The target is RPB4 from Hepatospora eriocheir: MFELGEENRKASIPEVYHIMNEIKDRYQYNNSNRAIVFRETFEYVRELNQIENSKDLENLKKLLKEEFYLKGDDISSLLSLFPSTVVEVRALIPTLKYIDDEIIKQFLNQMKKIKK

The starting minibinder is: STDAIIRLEARSFLAEFLIAFITGDDDEFADFLKKLAKKFKKDKKYFEKKGDGSDPPLLKRLKRLFIFADKFLEFVDEEDDEDEDEEEEEEER

This is the structural model for those sequences.
């Protein structure tokens, strides 16, 4: 579960989605501008989100950290970009540029299993 | 790679939005929206152009967000007459 007040590392798109999904009932039927901005932002992040189940998100975060030793910011980038190939990972996430191809393939395969 | 660029911009916006919306009071959230609207102010006329049919879905939703943020900013502007002096934080002038 993602908690507010954790590190100032950028939350990933799925993390934002699941937090907004937890509080959406507070804003679902009023016409205040704050609620309207919330609902439009929620529709936006829902379209971007690639991980439908919040437990799958937490399990994948744990896997990437504990088995692949990835840093939090790299995990956030992977979850947000959801690259499908080694070439994409190296092009889009410079801190992962020099990780061995076989390791990248391994965690990409795990990510594919939970992609919606 | 257009999708990746959109996602990178979206992640940055969404992370800041979440913090401002959940942890900030109404004034802090209004300040966040004010800064957001300034960043996209020169794109405001772009919101109203009718070439939107060819826009990628994510850009189309961003344009909708700017319309609602701009509307919220009108509401804040009535209270912002004295707060306009604080907008210098984006520029040191």
């Amino acid at each position: 579960m993602f908690e507010l007040g954790e590190e100032n590392r950028k939350a990933s798109i799925p993390e934002v989605y699941h937090i907004m999904n937890e509080i959406k009932d507070r804003y679902q039927y009023n016409n205040s501008n704050r609620a309207i901005v919330f609902r439009e932002t929620f529709e936006y992040v829902r379209e971007l989100n690639q991980i439908e189940n919040s437990k799958d998100l937490e399990n994948l975060k744990k896997l990437l950290k504990e088995e692949f030793y990835l840093k939090g910011d790299d995990i956030s980038s992977l979850l947000s970009l959801f690259p499908s190939t080694v070439v994409e990972v190296r092009a889009l996430i410079p801190t992962l540029k020099y990780i061995d191809d076989e390791i990248i393939k391994q965690f990409l395969n795990q990510m594919k299993k939970i992609k919606k | 790679s257009t999708d990746a660029i959109i996602r990178l911009e979206a992640r940055s916006f969404l992370a800041e939005f979440l913090i401002a919306f959940i942890t900030g009071d109404d004034d802090e959230f209004a300040d966040f929206l004010k800064k957001l609207a300034k960043k996209f102010k020169k794109d405001k006329k772009y919101f109203e152009k009718k070439g939107d049919g060819s826009d990628p879905p994510l850009l189309k939703r961003l344009k909708r967000l700017f319309i609602f943020a701009d509307k919220f900013l009108e509401f804040v502007d009535e209270e912002d007459d004295e707060d306009e002096d604080e907008e210098e934080e984006e520029e040191e002038r």

All structures here are computed, and so is every verdict on whether a change strengthens, weakens or maintains binding; nothing was measured.

## Design 1

With p.Leu18Phe + p.Leu65Asn, predicted affinity decreases sharply against the starting binder, which remains the template, the best design so far. Binder Leu18 lies against target Val16 and Ile19, and Leu65 against Glu40, Thr41 and Tyr44. The mutant cannot be placed reliably, but extra bulk at one site or polarity at the other could be responsible.

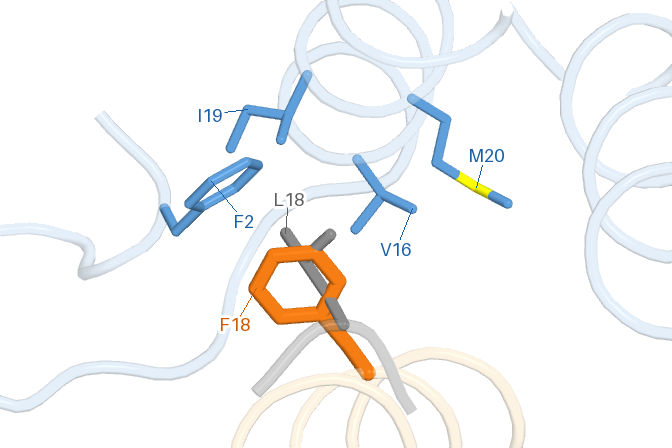
The p.Leu18Phe site near target Val16 and Ile19, with the old side chain gray, the new one orange and target residues blue. Throughout, dashed lines are the polar contacts of just the one model drawn; a bond that most other predictions lack is treated as absent in the text.

## Design 2

The set p.Arg11Ala + p.Ser12Thr + p.Leu18Ile + p.Phe21Trp is predicted to be highly damaging. In the template, Arg11 hydrogen-bonds to target Ser76 and Ser77, Ser12 bonds to Lys10, and Phe21 nestles among Tyr27, Arg34 and Phe38. Tryptophan may be too large there, though no trustworthy model emerges to check.

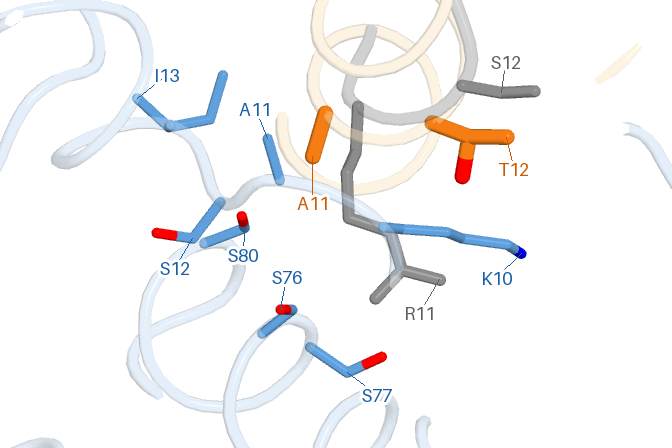
Mutations p.Arg11Ala + p.Ser12Thr near target Lys10, Ser76 and Ser77.

## Design 3

The pair p.Phe21Ile + p.Leu65Ala underperforms badly in silico. The binding mode is again uncertain. Position 21 gives up its ring beside the target's aromatics, and alanine is probably too short to span target Thr41 and Tyr44.

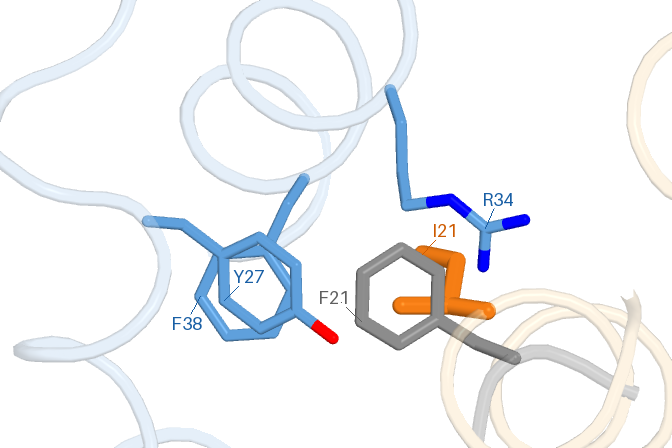
Mutation p.Phe21Ile beside target Tyr27, Arg34 and Phe38.

## Design 4

Predicted affinity decreases with p.Arg11Glu + p.Ser12Gln + p.Phe13Val + p.Phe29Leu. The binder reverses a charge near target Ser76 and Ser77 and loses two rings, one of which covered target Arg34 and Val37. With no dependable model of the complex, the cause stays open.

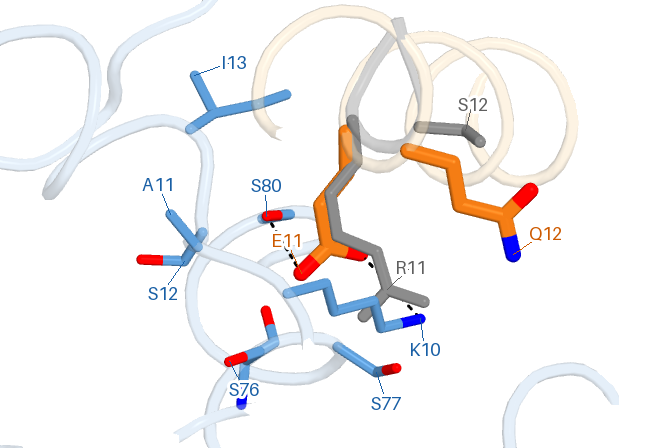
Mutations p.Arg11Glu + p.Ser12Gln near target Lys10, Ile13 and Ser80.

## Design 5

The combination p.Ala4Tyr + p.Arg11Ser is predicted to be beneficial and becomes the template. On helix 1, Ala4 reached only target Leu92; tyrosine also covers Leu81 and Pro83 and hydrogen-bonds to Glu88, suiting a hydrophobic patch with an acidic edge. Ser11 keeps only the contact with target Ile13, so the arginine's hydrogen bonds appear dispensable here. Tyrosine is the likelier source of the gain, though neither mutation is tested alone.

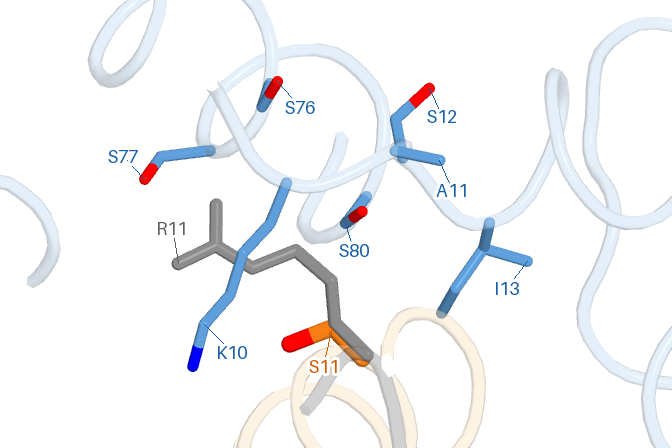
Mutation p.Arg11Ser near target Ile13, Ser76 and Ser77.

## Design 6

Together, p.Leu8Met + p.Leu18Glu + p.Arg61Glu + p.Phe72Gln are predicted to destabilize the complex. Glu18 brings charge against target Val16 and loses Ile19. Glu61 forfeits the salt bridge to target Glu47 and sits near Glu40, where repulsion is likely. Gln72 exchanges aromatic packing for a hydrogen bond to target Asn33, and Met8's closer fit to Leu81 evidently cannot compensate.

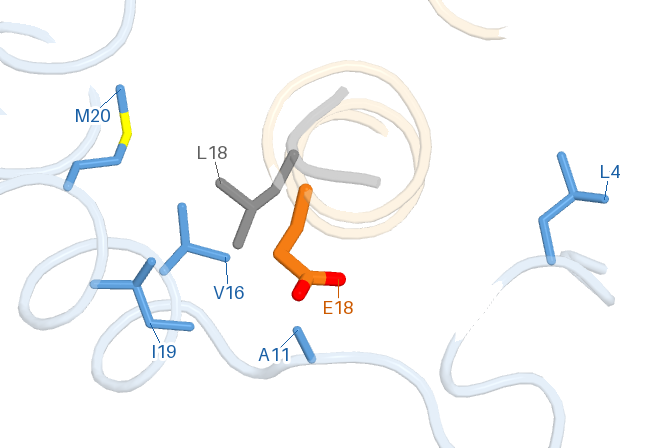
Mutation p.Leu18Glu near target Ala11, Val16 and Ile19.

## Design 7

The pair p.Arg64Tyr + p.Leu65Phe is predicted to be neutral, leaving the template unchanged. Tyr64 trades a salt bridge with target Glu40 for packing against Tyr44, Phe65 makes no lasting contact, and binder Arg61 releases Glu47. The new aromatic contact may offset these losses, but the contacts do not fully explain the result.

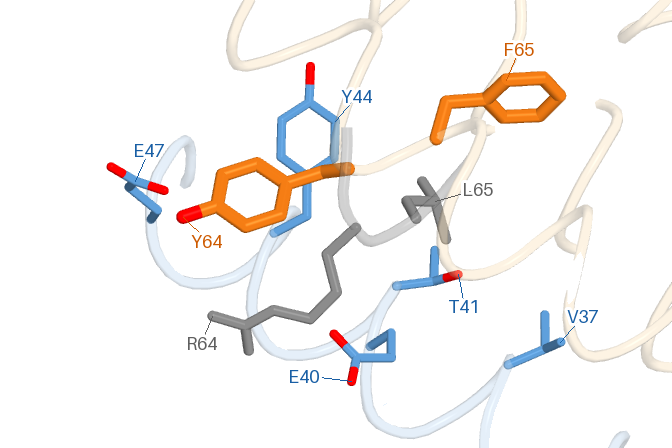
Mutations p.Arg64Tyr + p.Leu65Phe beside target Glu40, Thr41 and Tyr44.

## Design 8

A design carrying p.Tyr4Asn + p.Leu14Phe + p.Glu16Gln + p.Phe75Ser underperforms in silico. Asn4 abandons the patch around target Leu81, and Gln16 loses the salt bridge to Lys10. These losses seem to outweigh Phe14's added reach to target Thr41 and Leu48. Position 75 only brushes Asn33 either way.

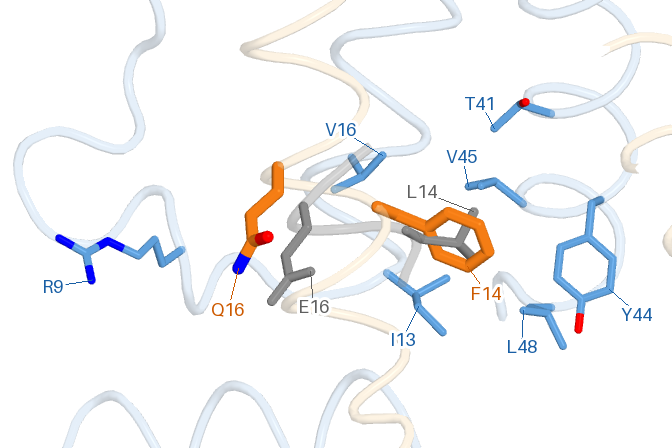
Mutations p.Leu14Phe + p.Glu16Gln near target Val16, Tyr44 and Leu48.

## Design 9

The set p.Leu18His + p.Leu58Ala + p.Leu62Ala + p.Lys71Ile is predicted to be deleterious. His18 leaves target Val16 and Ile19 for Ala11, and the alanines fall short of Leu48 and Tyr44. Ile71 picks up target Ile36 and Glu40, apparently too little to replace the lost leucine packing.

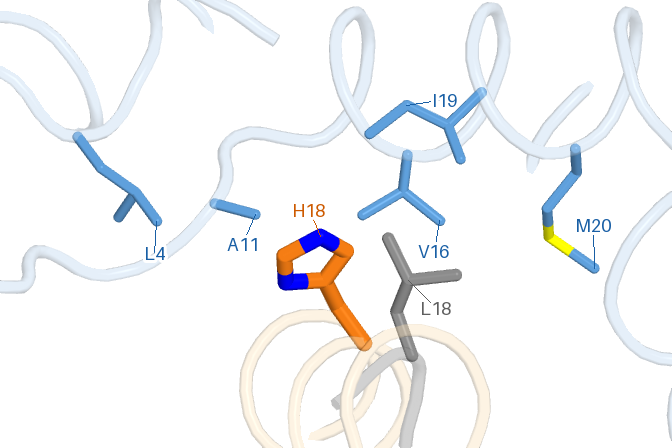
Mutation p.Leu18His near target Ala11, Val16 and Ile19.

## Design 10

Predicted affinity increases greatly with p.Ile19Glu + p.Pro57Arg + p.Arg61Lys + p.Phe68Ala, giving a new template. On helix 3, Lys61 keeps the salt bridge to target Glu47, and Arg57 adds positive charge nearby, though it only grazes that residue. Ala68 retains target Ile36 and Glu40 and gains Val37, while Glu19 meets Met1. These changes look modest for such a gain; removing a helical proline or a bulky ring may let the helix seat better.

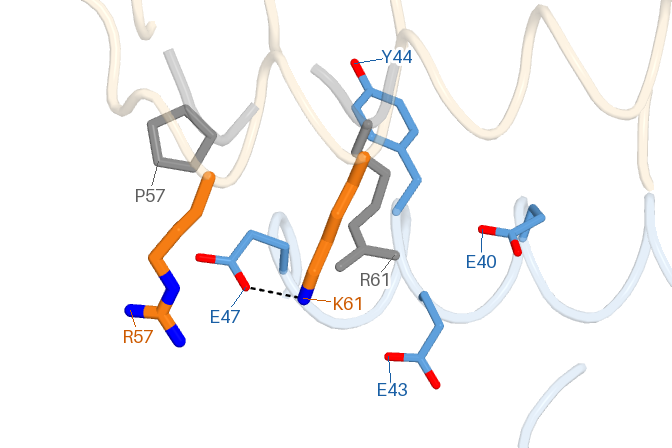
Mutations p.Pro57Arg + p.Arg61Lys facing target Glu43, Tyr44 and Glu47.

## Design 11

The substitutions p.Leu8Met + p.Ile22Val are predicted to be tolerated, without displacing the template. Met8 settles against target Leu81, while the shorter Val22 keeps Phe2 but loses Ile23. Either both effects are small or they cancel.

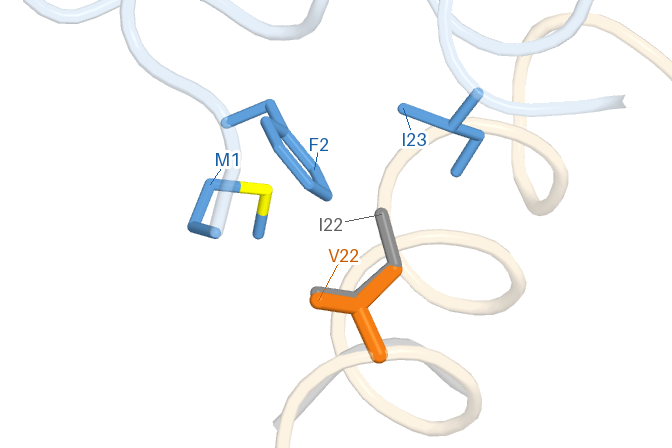
Mutation p.Ile22Val near target Phe2 and Ile23.

## Design 12

The combination p.Phe29Leu + p.Asp43Ile + p.Leu65Met + p.Glu92Gln is predicted to be advantageous and is carried forward as the template. Flexible Met65 keeps target Glu40 and Thr41 and extends to Tyr44, which binder Phe13 now also contacts. Arg7 gains a hydrogen bond to the target's Ser80 backbone, while Leu29 holds Arg34 but loses Val37. Positions 43 and 92 have no steady hold on the target, making methionine a plausible but unproven contributor.

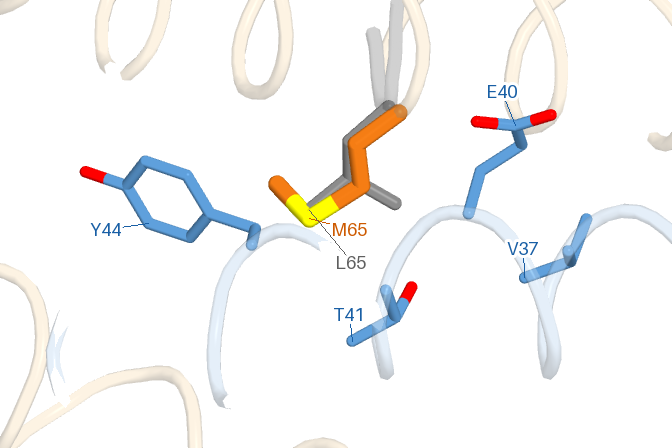
Mutation p.Leu65Met beside target Glu40, Thr41 and Tyr44.

## Design 13

With p.Ala15Ser + p.Phe72Leu, predicted affinity decreases. Ser15 keeps its neighbors and adds a hydrogen bond to the backbone of target Ala11, whereas Leu72 retains Asn33 and Val37 but loses Arg34. The missing ring may matter, or burying a hydroxyl may cost more than its bond returns.

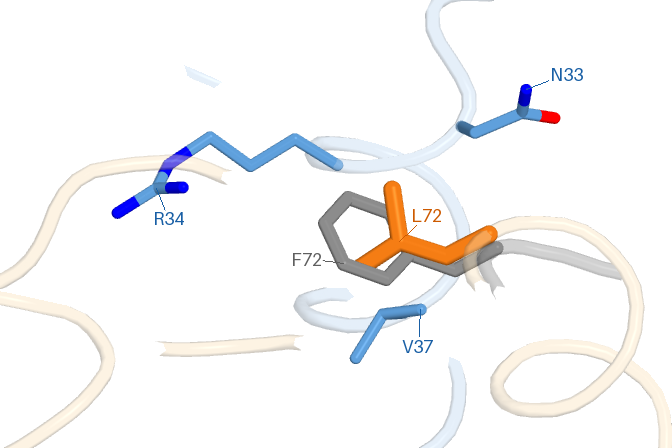
Mutation p.Phe72Leu near target Asn33, Arg34 and Val37.

## Design 14

The set p.Ile22Leu + p.Leu58Ala + p.Arg64Lys + p.Glu84Gly performs on a par with the template in silico and is not retained. Ala58 draws back from target Tyr44, Glu47 and Leu48, and Lys64 loses the Glu40 salt bridge. Leu22 sits closer to target Ile23, and position 84 stays clear of the interface. Neither Leu58 nor Arg64 appears essential in this background.

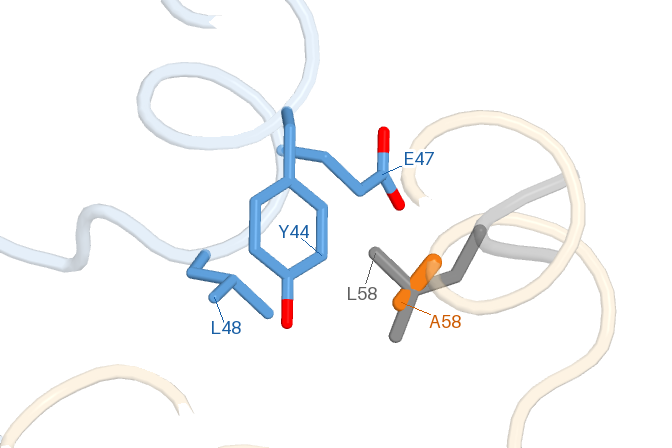
Mutation p.Leu58Ala opposite target Tyr44, Glu47 and Leu48.

## Design 15

Combining p.Leu8Tyr + p.Ala15Val + p.Asp26Glu + p.Leu62Ile is predicted to destabilize the complex severely. Tyr8 still only skims target Leu81, Glu26 keeps the Arg34 salt bridge, and Ile62 stays against Tyr44. Val15 loses target Lys10, and binder Arg7 loses Gln50 and Ser80. Branched valine might nudge helix 1 out of place, but the contacts hardly account for so large a drop.

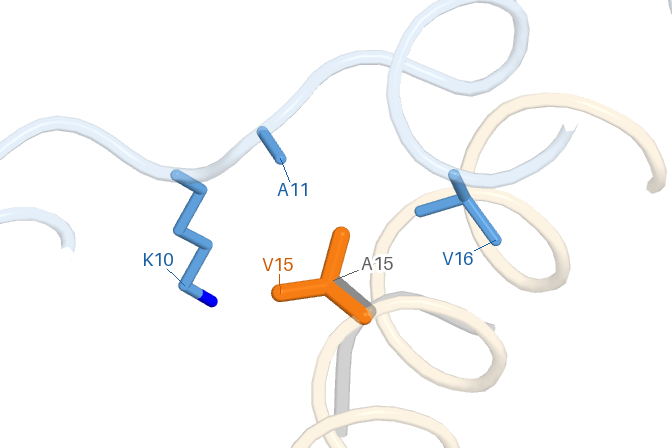
Mutation p.Ala15Val near target Lys10 and Ala11.

## Design 16

Predicted affinity is essentially unchanged by p.Leu8Ile + p.Phe13Trp + p.Leu14Ile + p.Ile22Leu, so the template stands. Ile8 engages target Leu81, Trp13 adds Thr41, and Ile14 adds Ile13, while Leu22 stays marginal. Binder Leu18 meanwhile loses target Val16, and Arg7 its Ser80 bond, suggesting that packing is redistributed without net benefit.

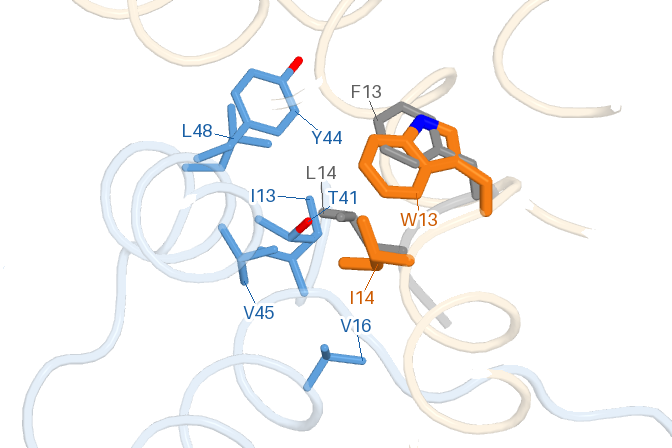
Mutations p.Phe13Trp + p.Leu14Ile near target Ile13, Thr41 and Tyr44.

## What the predictions favor

The best binder is design 12, which accumulates the mutations of designs 5, 10 and 12 and far outperforms the start in silico, with a confidently modelled interface: STDYIIRLEASSFLAEFLEAFITGDDDELADFLKKLAKKFKKIKKYFEKKGDGSDPRLLKKLKRMFIAADKFLEFVDEEDDEDEDEEEEEEQR

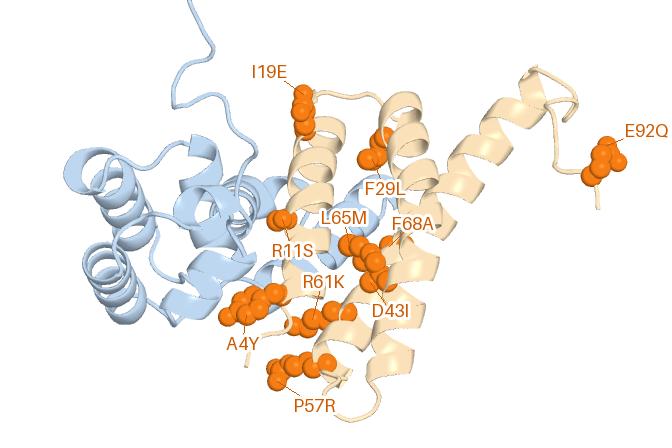
The final complex, with the target pale blue, the binder pale orange and side chains that differ from the start as orange spheres.

Because mutations always came in groups, preferences at single positions are inferences. On helix 1, the predictions favor tyrosine at 4 for the target's Leu81, Pro83, Glu88 and Leu92, alongside serine at 11. Arg7, never varied, bonds to the target backbone at Leu48 and Ser80. Hydrophobic side chains suit positions 14 and 18 around target Val16, and Phe21 fits among Tyr27, Arg34 and Phe38, with binder Asp26 pairing with Arg34.

On helix 3, they favor positive charge at 57 and 61, which in the final model form salt bridges with target Glu47 and, for Lys61, Glu43. Leu62 and Met65 cover target Tyr44, a small alanine suffices at 68, and Phe72 lies over Asn33, Arg34 and Val37.

Every design that replaces binder Ala15, Leu18, Phe21, Leu62 or Phe72 underperforms in silico, so these are best kept. The predictions also argue against an acid at 61 and against alanine or asparagine at 65. Conservative hydrophobic swaps at 8, 13, 14 and 22 can be tolerated, but bring no predicted gain.